# Usherin FN3 domain: nanobody interface notes

Target, Usherin fibronectin type-III domain (human): GLRNFIVEQKENGRALLLQWSEPMRTNGVIKTYNIFSDGFLEYSGLNRQFLFRRLDPFTLYTLTLEACTRAGCAHSAPQPLWTDEA
Starting nanobody, numbered like the target sequentially along the chain shown: QVQLVESGGGVVQPGRSLRLSCAASGSISDVNVMGWYRQAPGKQRELVASIIIVINRPNYADSVKGRFTISRDNSKNTMYLQMNSLKPEDTAVYYCYAVEYVEYEGGYVEPITYWGQGTQVTVSS

Here is the predicted structure of the unmutated complex.
């Protein structure tokens, strides 16, 4: 299954550096990772890190990681993440 | 560089259908996401529909689910938005968009978004 993001605060609460691991079990070659923030797509690609910028400080963002193969997609549980205060 | 050209807008009565087209050209092989935004007068631009290209999976705004269908013709590099059961609330300029994610110095990735010029859709009696 998918694991939660490893998160590092950046830009004084205005960015989150997100990193994640390849799933331990897959149903084929990973075609894309997708990141959703409160239901909105923020990232789609094969890199396993993403700098999520232009955020508001001291604000809750709920993130979901999705990993997709030809067979379908697996989703993480939603992960609530707070940005630092400015 | 990605160039996007929309077509298919017009004036229609409520309950009718329109199909929008978006022709893509240039360095389109690097594009990860394509879709449609719309902007009504005095309102912010809002997402209508998108496709994650590599898995051909559409996503829709709640306000258009069941009425609008996004699709692609891979052989023509053209994306479509079929808009059925149109309502006055759908009146807006519709913009085709495309996103690629570019790796920068330092190893992080950022989106680059390309926009078309827009096509007017007007739904009125």
């Amino acid at each position: 299954g998918l694991r939660n993001f490893i998160v590092e605060q950046k830009e004084n609460g205005r960015a989150l550096l997100l990193q994640w691991s390849e799933p331990m079990r897959t149903n084929g070659v990973i075609k894309t990772y997708n990141i959703f923030s409160d239901g909105f797509l923020e990232y789609s690609g094969l890199n396993r890190q993403f700098l999520f910028r232009r955020l508001d400080p001291f604000t809750l963002y709920t993130l979901t990681l999705e990993a997709c193969t030809r067979a379908g997609c697996a989703h993480s549980a939603p992960q609530p993440l707070w940005t630092d205060e400015a | 560089q990605v160039q996007l050209v929309e077509s298919g807008g017009g004036v229609v009565q409520p309950g009718r259908s329109l199909r929008l087209s978006c022709a893509a050209s240039g360095s389109i092989s690097d594009v990860n996401v394509m879709g449609w935004y719309r902007q009504a007068p005095g309102k912010q631009r809002e997402l209508v529909a998108s496709i994650i290209i590599v898995i051909n999976r559409p996503n829709y705004a709640d306000s258009v689910k069941g009425r609008f269908t996004i699709s692609r013709d891979n052989s023509k590099n053209t994306m479509y938005l079929q808009m059925n059961s149109l309502k006055p609330e759908d009146t807006a300029v519709y913009y085709c968009y495309a996103v690629e994610y570019v790796e920068y110095e330092g190893g992080y990735v950022e989106p680059i978004t390309y926009w078309g010029q827009g096509t007017q859709v007007t739904v009125s009696s």

Nothing here was measured at the bench: the structures are computed models, and every gain or loss in binding is a prediction.

## CDR2 beside K31 and T32

**Trial 1**

V54→L and I55→T were made together in the starting design. Predicted affinity was far lower, so the starting design remained the current lead. In it, binder V54 made a backbone H-bond to target K31 and packed against K31 and T32, while I55 lay against K31, T32 and C68. With both changes, the model placed neither residue reliably. Threonine's smaller greasy surface may suit C68 less well, but the two changes were not separated.

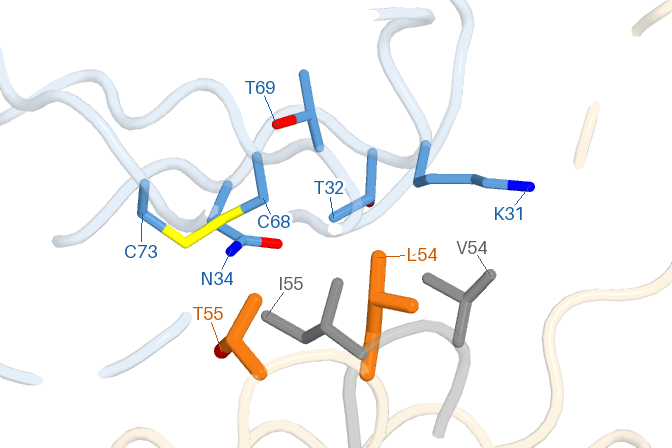
Close-up of V54→L and I55→T near target K31, T32 and C68, with the old side chains gray, the new ones orange and the target's residues blue. Dashes in these pictures mark polar contacts in a single prediction; the description keeps to bonds found in a majority of the models.

**Trial 2**

V54→A was tried alone. It outperformed the starting design in silico and became the current lead. A54 kept the backbone H-bond to target K31 and still touched T32, but no longer packed against K31. Elsewhere, binder E110 gained packing against L51. A plausible reading is that a smaller side chain is easier to accommodate here than valine.

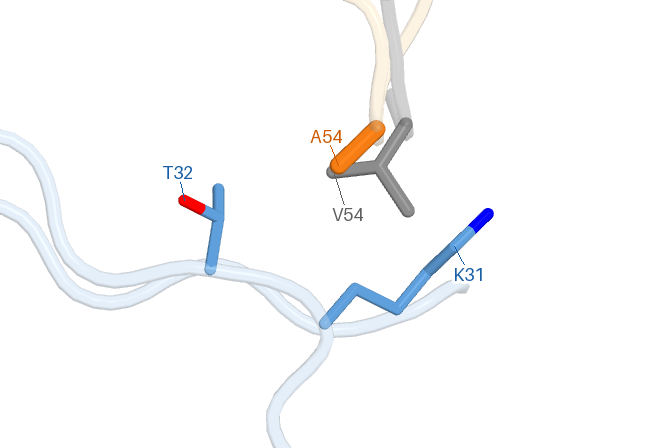
Close-up of V54→A beside target K31 and T32.

## CDR3 from E42 to L51

**Trial 3**

Y101→L replaced a CDR3 tyrosine. The change was strongly disfavored by the calculation, and the current lead stayed as it was. Y101's side chain had H-bonded to the backbone of target E42 while its ring packed against E42, Y43, S44 and F50. L101 had no reliable modelled placement. Leucine is greasy but has neither a hydroxyl nor an aromatic ring, which probably explains much of the loss.

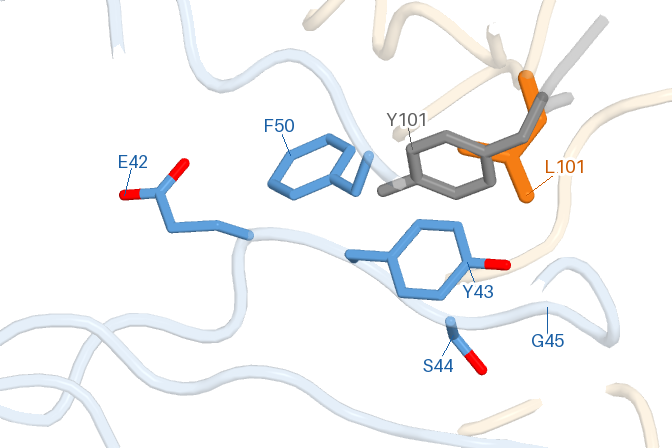
Close-up of Y101→L near target E42, Y43, S44, G45 and F50.

**Trial 4**

N56→D in CDR2 was combined with V109→D in CDR3. Predicted affinity was far higher, and the pair was carried forward as the current lead. Residue 56 had no lasting target contact before or after. V109 had packed against target Y43 and N47; D109 kept that packing and added H-bonds to both, along with backbone H-bonds to Q49 and L51. The backbone H-bond of G107 moved from Q49 to N47. A polar, charged side chain plausibly suits Y43 and N47 better than valine, though N56→D was never tested apart.

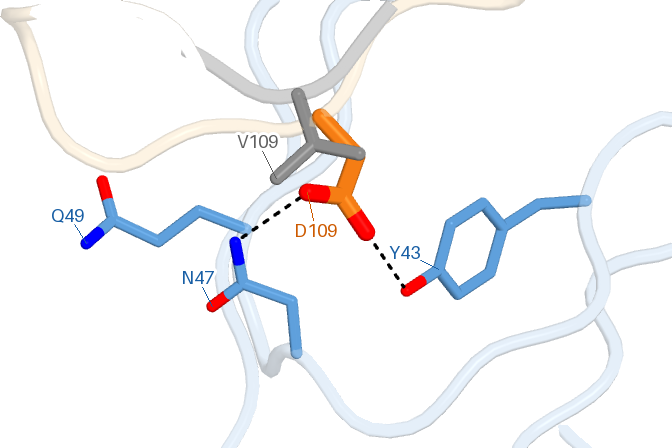
Close-up of V109→D near target Y43, N47 and Q49.

**Trial 5**

E103→N and Y108→K were introduced together. The pair was predicted to impair binding severely, and the current lead was kept. N103 packed against target N47, which E103 had only grazed. Y108, however, had packed against L17, Q49 and L51, and K108 made no lasting contact. The backbone H-bonds of G107 to N47 and of D109 to Q49 and L51 also disappeared, while A54 gained one to K31. Swapping an aromatic ring for a charged chain beside two leucines is a likely cost, but E103→N may have contributed.

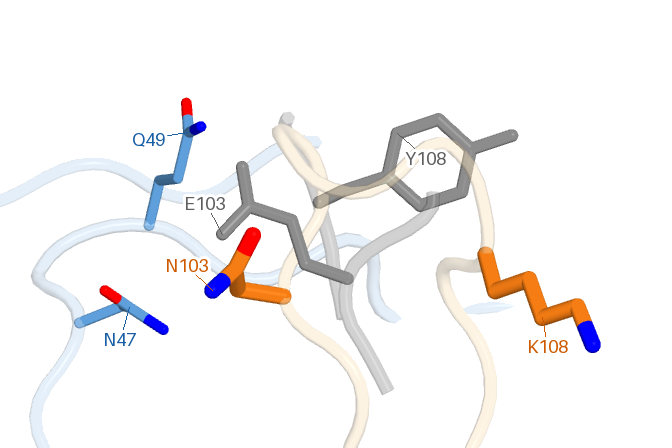
Close-up of E103→N and Y108→K near target N47 and Q49, with the old binder laid onto the new pose.

**Trial 6**

Y101→S returned to the tyrosine facing E42. It underperformed the current lead in silico by a wide margin and was not kept. The tyrosine's H-bond to the E42 backbone and its packing against E42, Y43, S44 and F50 had no dependable replacement, as the model could not place S101 with confidence. Serine retains a hydroxyl but lacks the ring, so a hydroxyl alone seems insufficient.

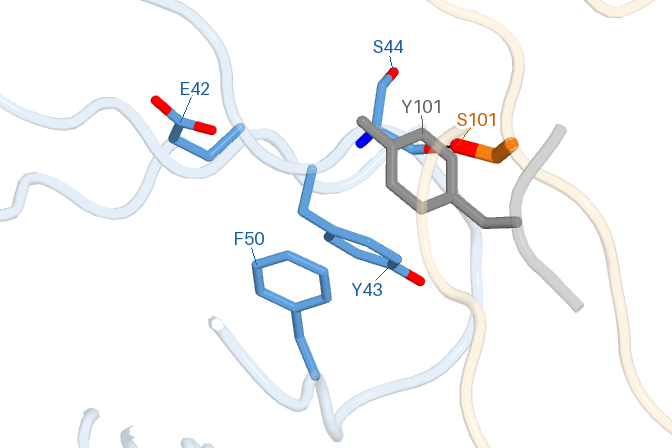
Close-up of Y101→S near target E42, Y43, S44 and F50.

**Trial 7**

Y101→F was paired with G107→L. Predicted affinity was lower, and the current lead stood. F101 preserved the packing against target E42, Y43, S44 and F50 but lost the H-bond to the E42 backbone, as expected without the hydroxyl. At 107, the backbone H-bond to N47 vanished, and leucine had only a slight contact with Q49. Either loss could have mattered; the pair does not say which.

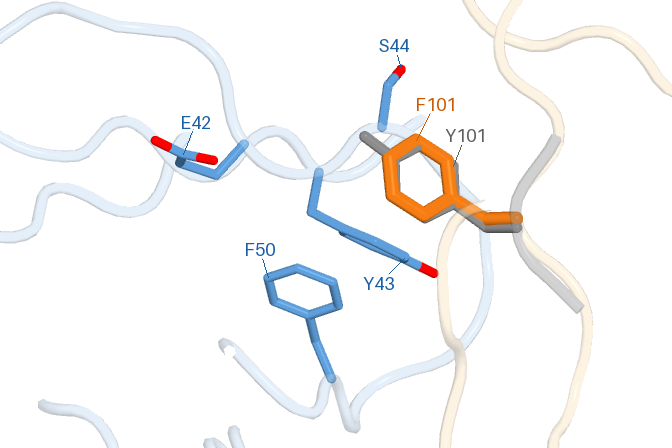
Close-up of Y101→F near target E42, Y43, S44 and F50.

**Trial 8**

E103→I was made alone. The calculation strongly disfavored it, leaving the current lead in place. Both side chains only grazed target N47, so the direct contact explains little. Elsewhere, D109 lost its backbone H-bond to Q49 and E110 its packing against L51, while A54 and G107 gained backbone H-bonds to K31 and Q49. One possible factor is that a greasy side chain is a poor neighbor for polar N47.

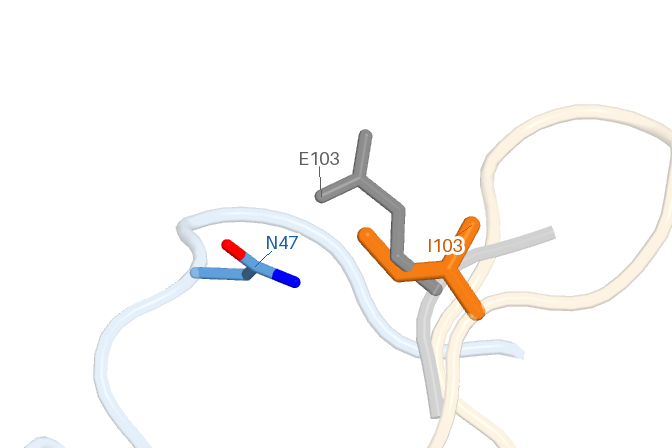
Close-up of E103→I beside target N47.

**Trial 9**

Y104→Q altered a CDR3 residue with no lasting target contact. It was predicted to improve binding and became the current lead. Q104 made no lasting contact either, and no other contact changed, so the interface does not explain the gain.

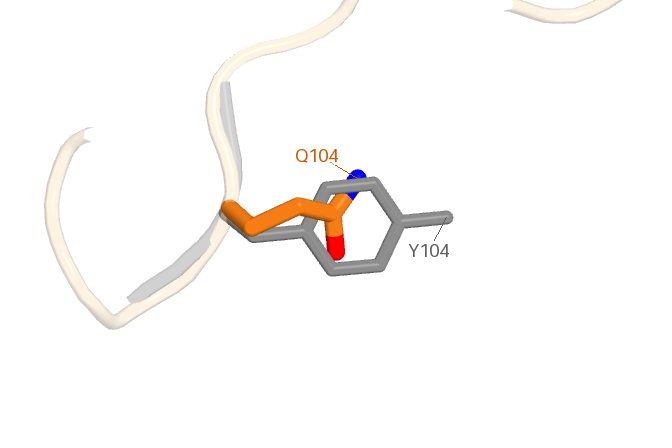
Close-up of Y104→Q, where no target residue is close enough to be drawn.

## CDR1 near S44

**Trial 10**

N32→L was tested in CDR1. Predicted affinity was far lower, and the current lead was retained. N32's side chain had H-bonded to the backbone of target S44 and packed against that residue. L32 made only slight contact with S44 and G45. Leucine's side chain cannot form an H-bond, so losing that polar link is the probable cause.

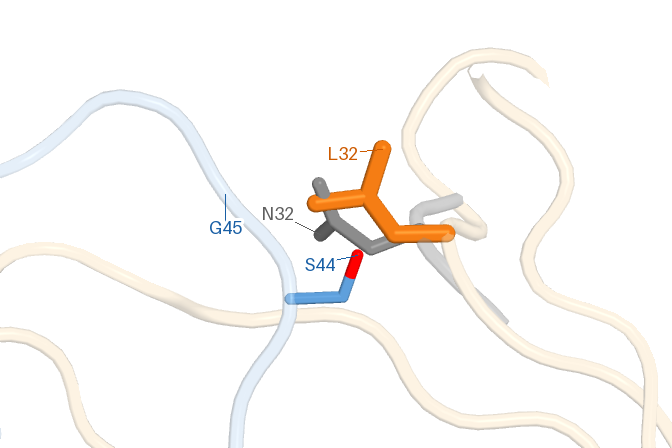
Close-up of N32→L near target S44 and G45.

**Trial 11**

D30→S changed another CDR1 residue. The calculation found it about level with the current lead, which was left unchanged. Neither side chain had a lasting target contact, in keeping with the flat result.

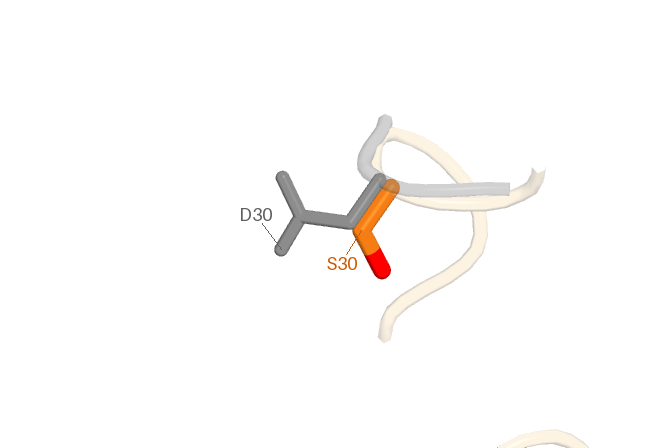
Close-up of D30→S, where no target residue is close enough to be drawn.

## CDR3 at E42 and N47

**Trial 12**

E103→T and P111→R were made together. The pair was favored by the calculation and became the current lead. T103, like E103, only grazed target N47. P111 had made slight contact with F50, whereas R111 formed a salt bridge with E42. Opposite charges offer a sensible explanation at 111, but the contribution of E103→T remains unresolved.

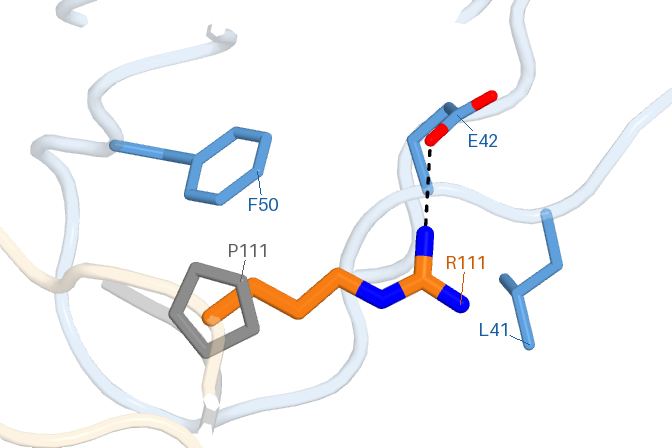
Close-up of P111→R near target L41, E42 and F50.

**Trial 13**

Y101→K put a charged chain in the tyrosine's place. It was predicted to impair binding, and the current lead remained. The side-chain H-bond to the E42 backbone was lost, as was the packing against target E42, Y43, S44 and F50; K101 packed against G45 instead. Lysine's positive charge evidently did not make up for the missing aromatic ring.

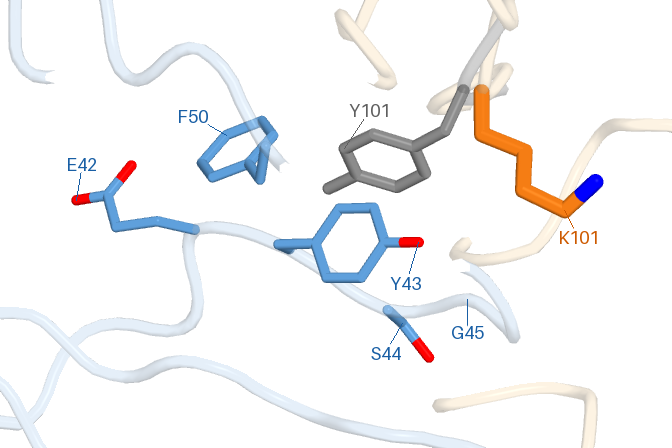
Close-up of Y101→K near target E42, Y43, S44, G45 and F50.

**Trial 14**

E110→Y and R111→Y changed two neighbors at once. Predicted affinity was far lower, and neither change was adopted. E110 had packed against target L51, and R111 had held a salt bridge with E42; the model gave neither tyrosine a trustworthy position. Tyrosine cannot supply arginine's positive charge opposite E42, a likely part of the loss, though the changes were not tested separately.

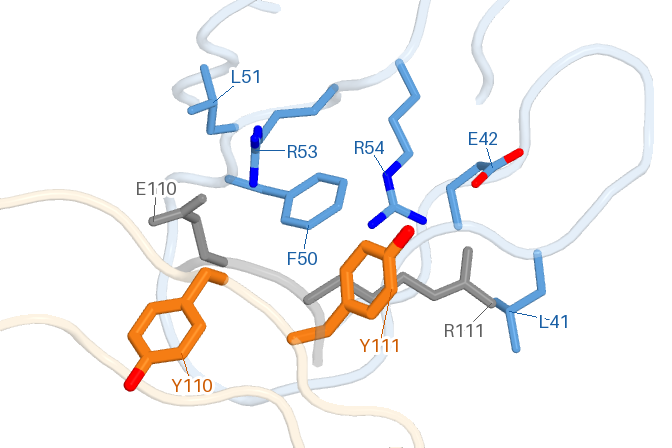
Close-up of E110→Y and R111→Y near target E42, F50, L51 and R53.

**Trial 15**

T103→K was combined with R111→K. The pair performed about the same as the current lead in silico, so the lead did not change. K103 still only grazed target N47, and K111 kept the salt bridge with E42. Lysine and arginine carry the same charge, which fits the small overall effect.

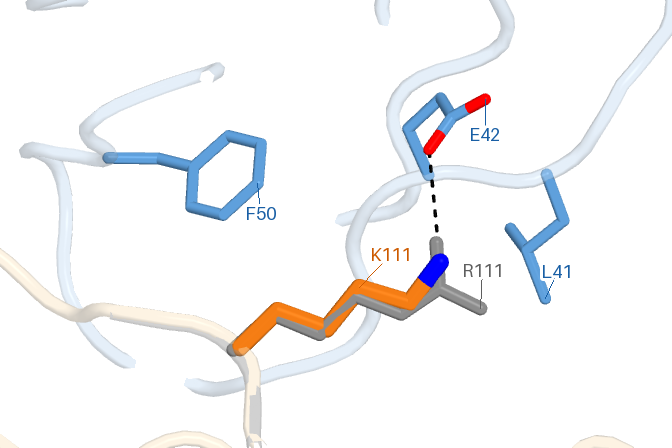
Close-up of R111→K near target L41, E42 and F50.

## CDR1 and CDR2 at S44, K31 and T32

**Trial 16**

N32→Y and A54→N were made together. The pair was predicted to weaken binding greatly, and the current lead was kept. Y32 packed against target S44 and G45 but lost the side-chain H-bond to the S44 backbone. N54 gave up A54's packing against T32 for a slight contact with K31. The lost H-bond at 32 is a likely contributor, but the share due to A54→N is unknown.

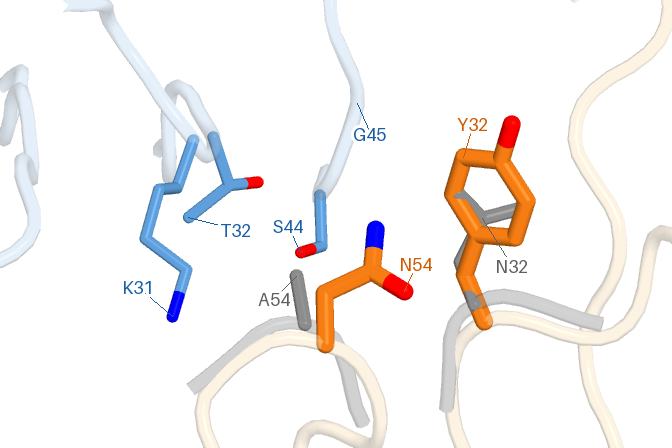
Close-up of N32→Y and A54→N near target K31, T32, S44 and G45.

## The resulting interface

The best design overall was the lead set in trial 12, with a predicted affinity far above that of the starting nanobody. It carries V54→A, N56→D, E103→T, Y104→Q, V109→D and P111→R.

Final nanobody: QVQLVESGGGVVQPGRSLRLSCAASGSISDVNVMGWYRQAPGKQRELVASIIIAIDRPNYADSVKGRFTISRDNSKNTMYLQMNSLKPEDTAVYYCYAVEYVTQEGGYDERITYWGQGTQVTVSS

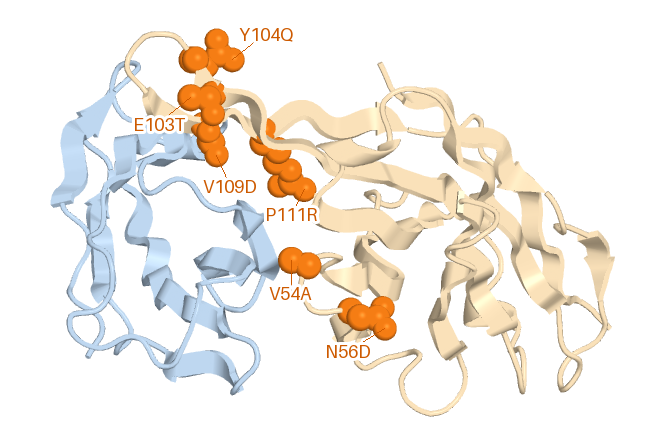
The whole final complex, with the target pale blue, the binder pale orange and the side chains that differ from the start shown as orange spheres.

## What this target wants from a binder

The predictions most clearly favor tyrosine at 101. Leucine, serine and lysine all lost out there, and phenylalanine did too, though alongside G107→L. The position seems to need an aromatic ring against Y43 and F50 together with a hydroxyl that can H-bond to the E42 backbone.

At 32, asparagine is favored for its H-bond to the S44 backbone. Leucine alone fared badly, as did tyrosine in a pair. At 54, small alanine beat valine; leucine and asparagine appeared only in losing pairs.

Aspartate at 109 suits Y43 and N47, and a positive side chain at 111 suits E42, with arginine and lysine looking interchangeable. Both lessons rest on paired changes. At 108, an aromatic side chain against L17 and L51 looks worth keeping, and lysine worth avoiding, with the same reservation. Near N47, position 103 tolerated threonine and lysine in pairs, but isoleucine alone was strongly disfavored.

V33 and I52 against L41, and R57 in its salt bridge with E66, also belong to the modelled interface. They were never varied, so their importance is untested. Glutamine at 104 is favored too, for reasons the contacts do not show.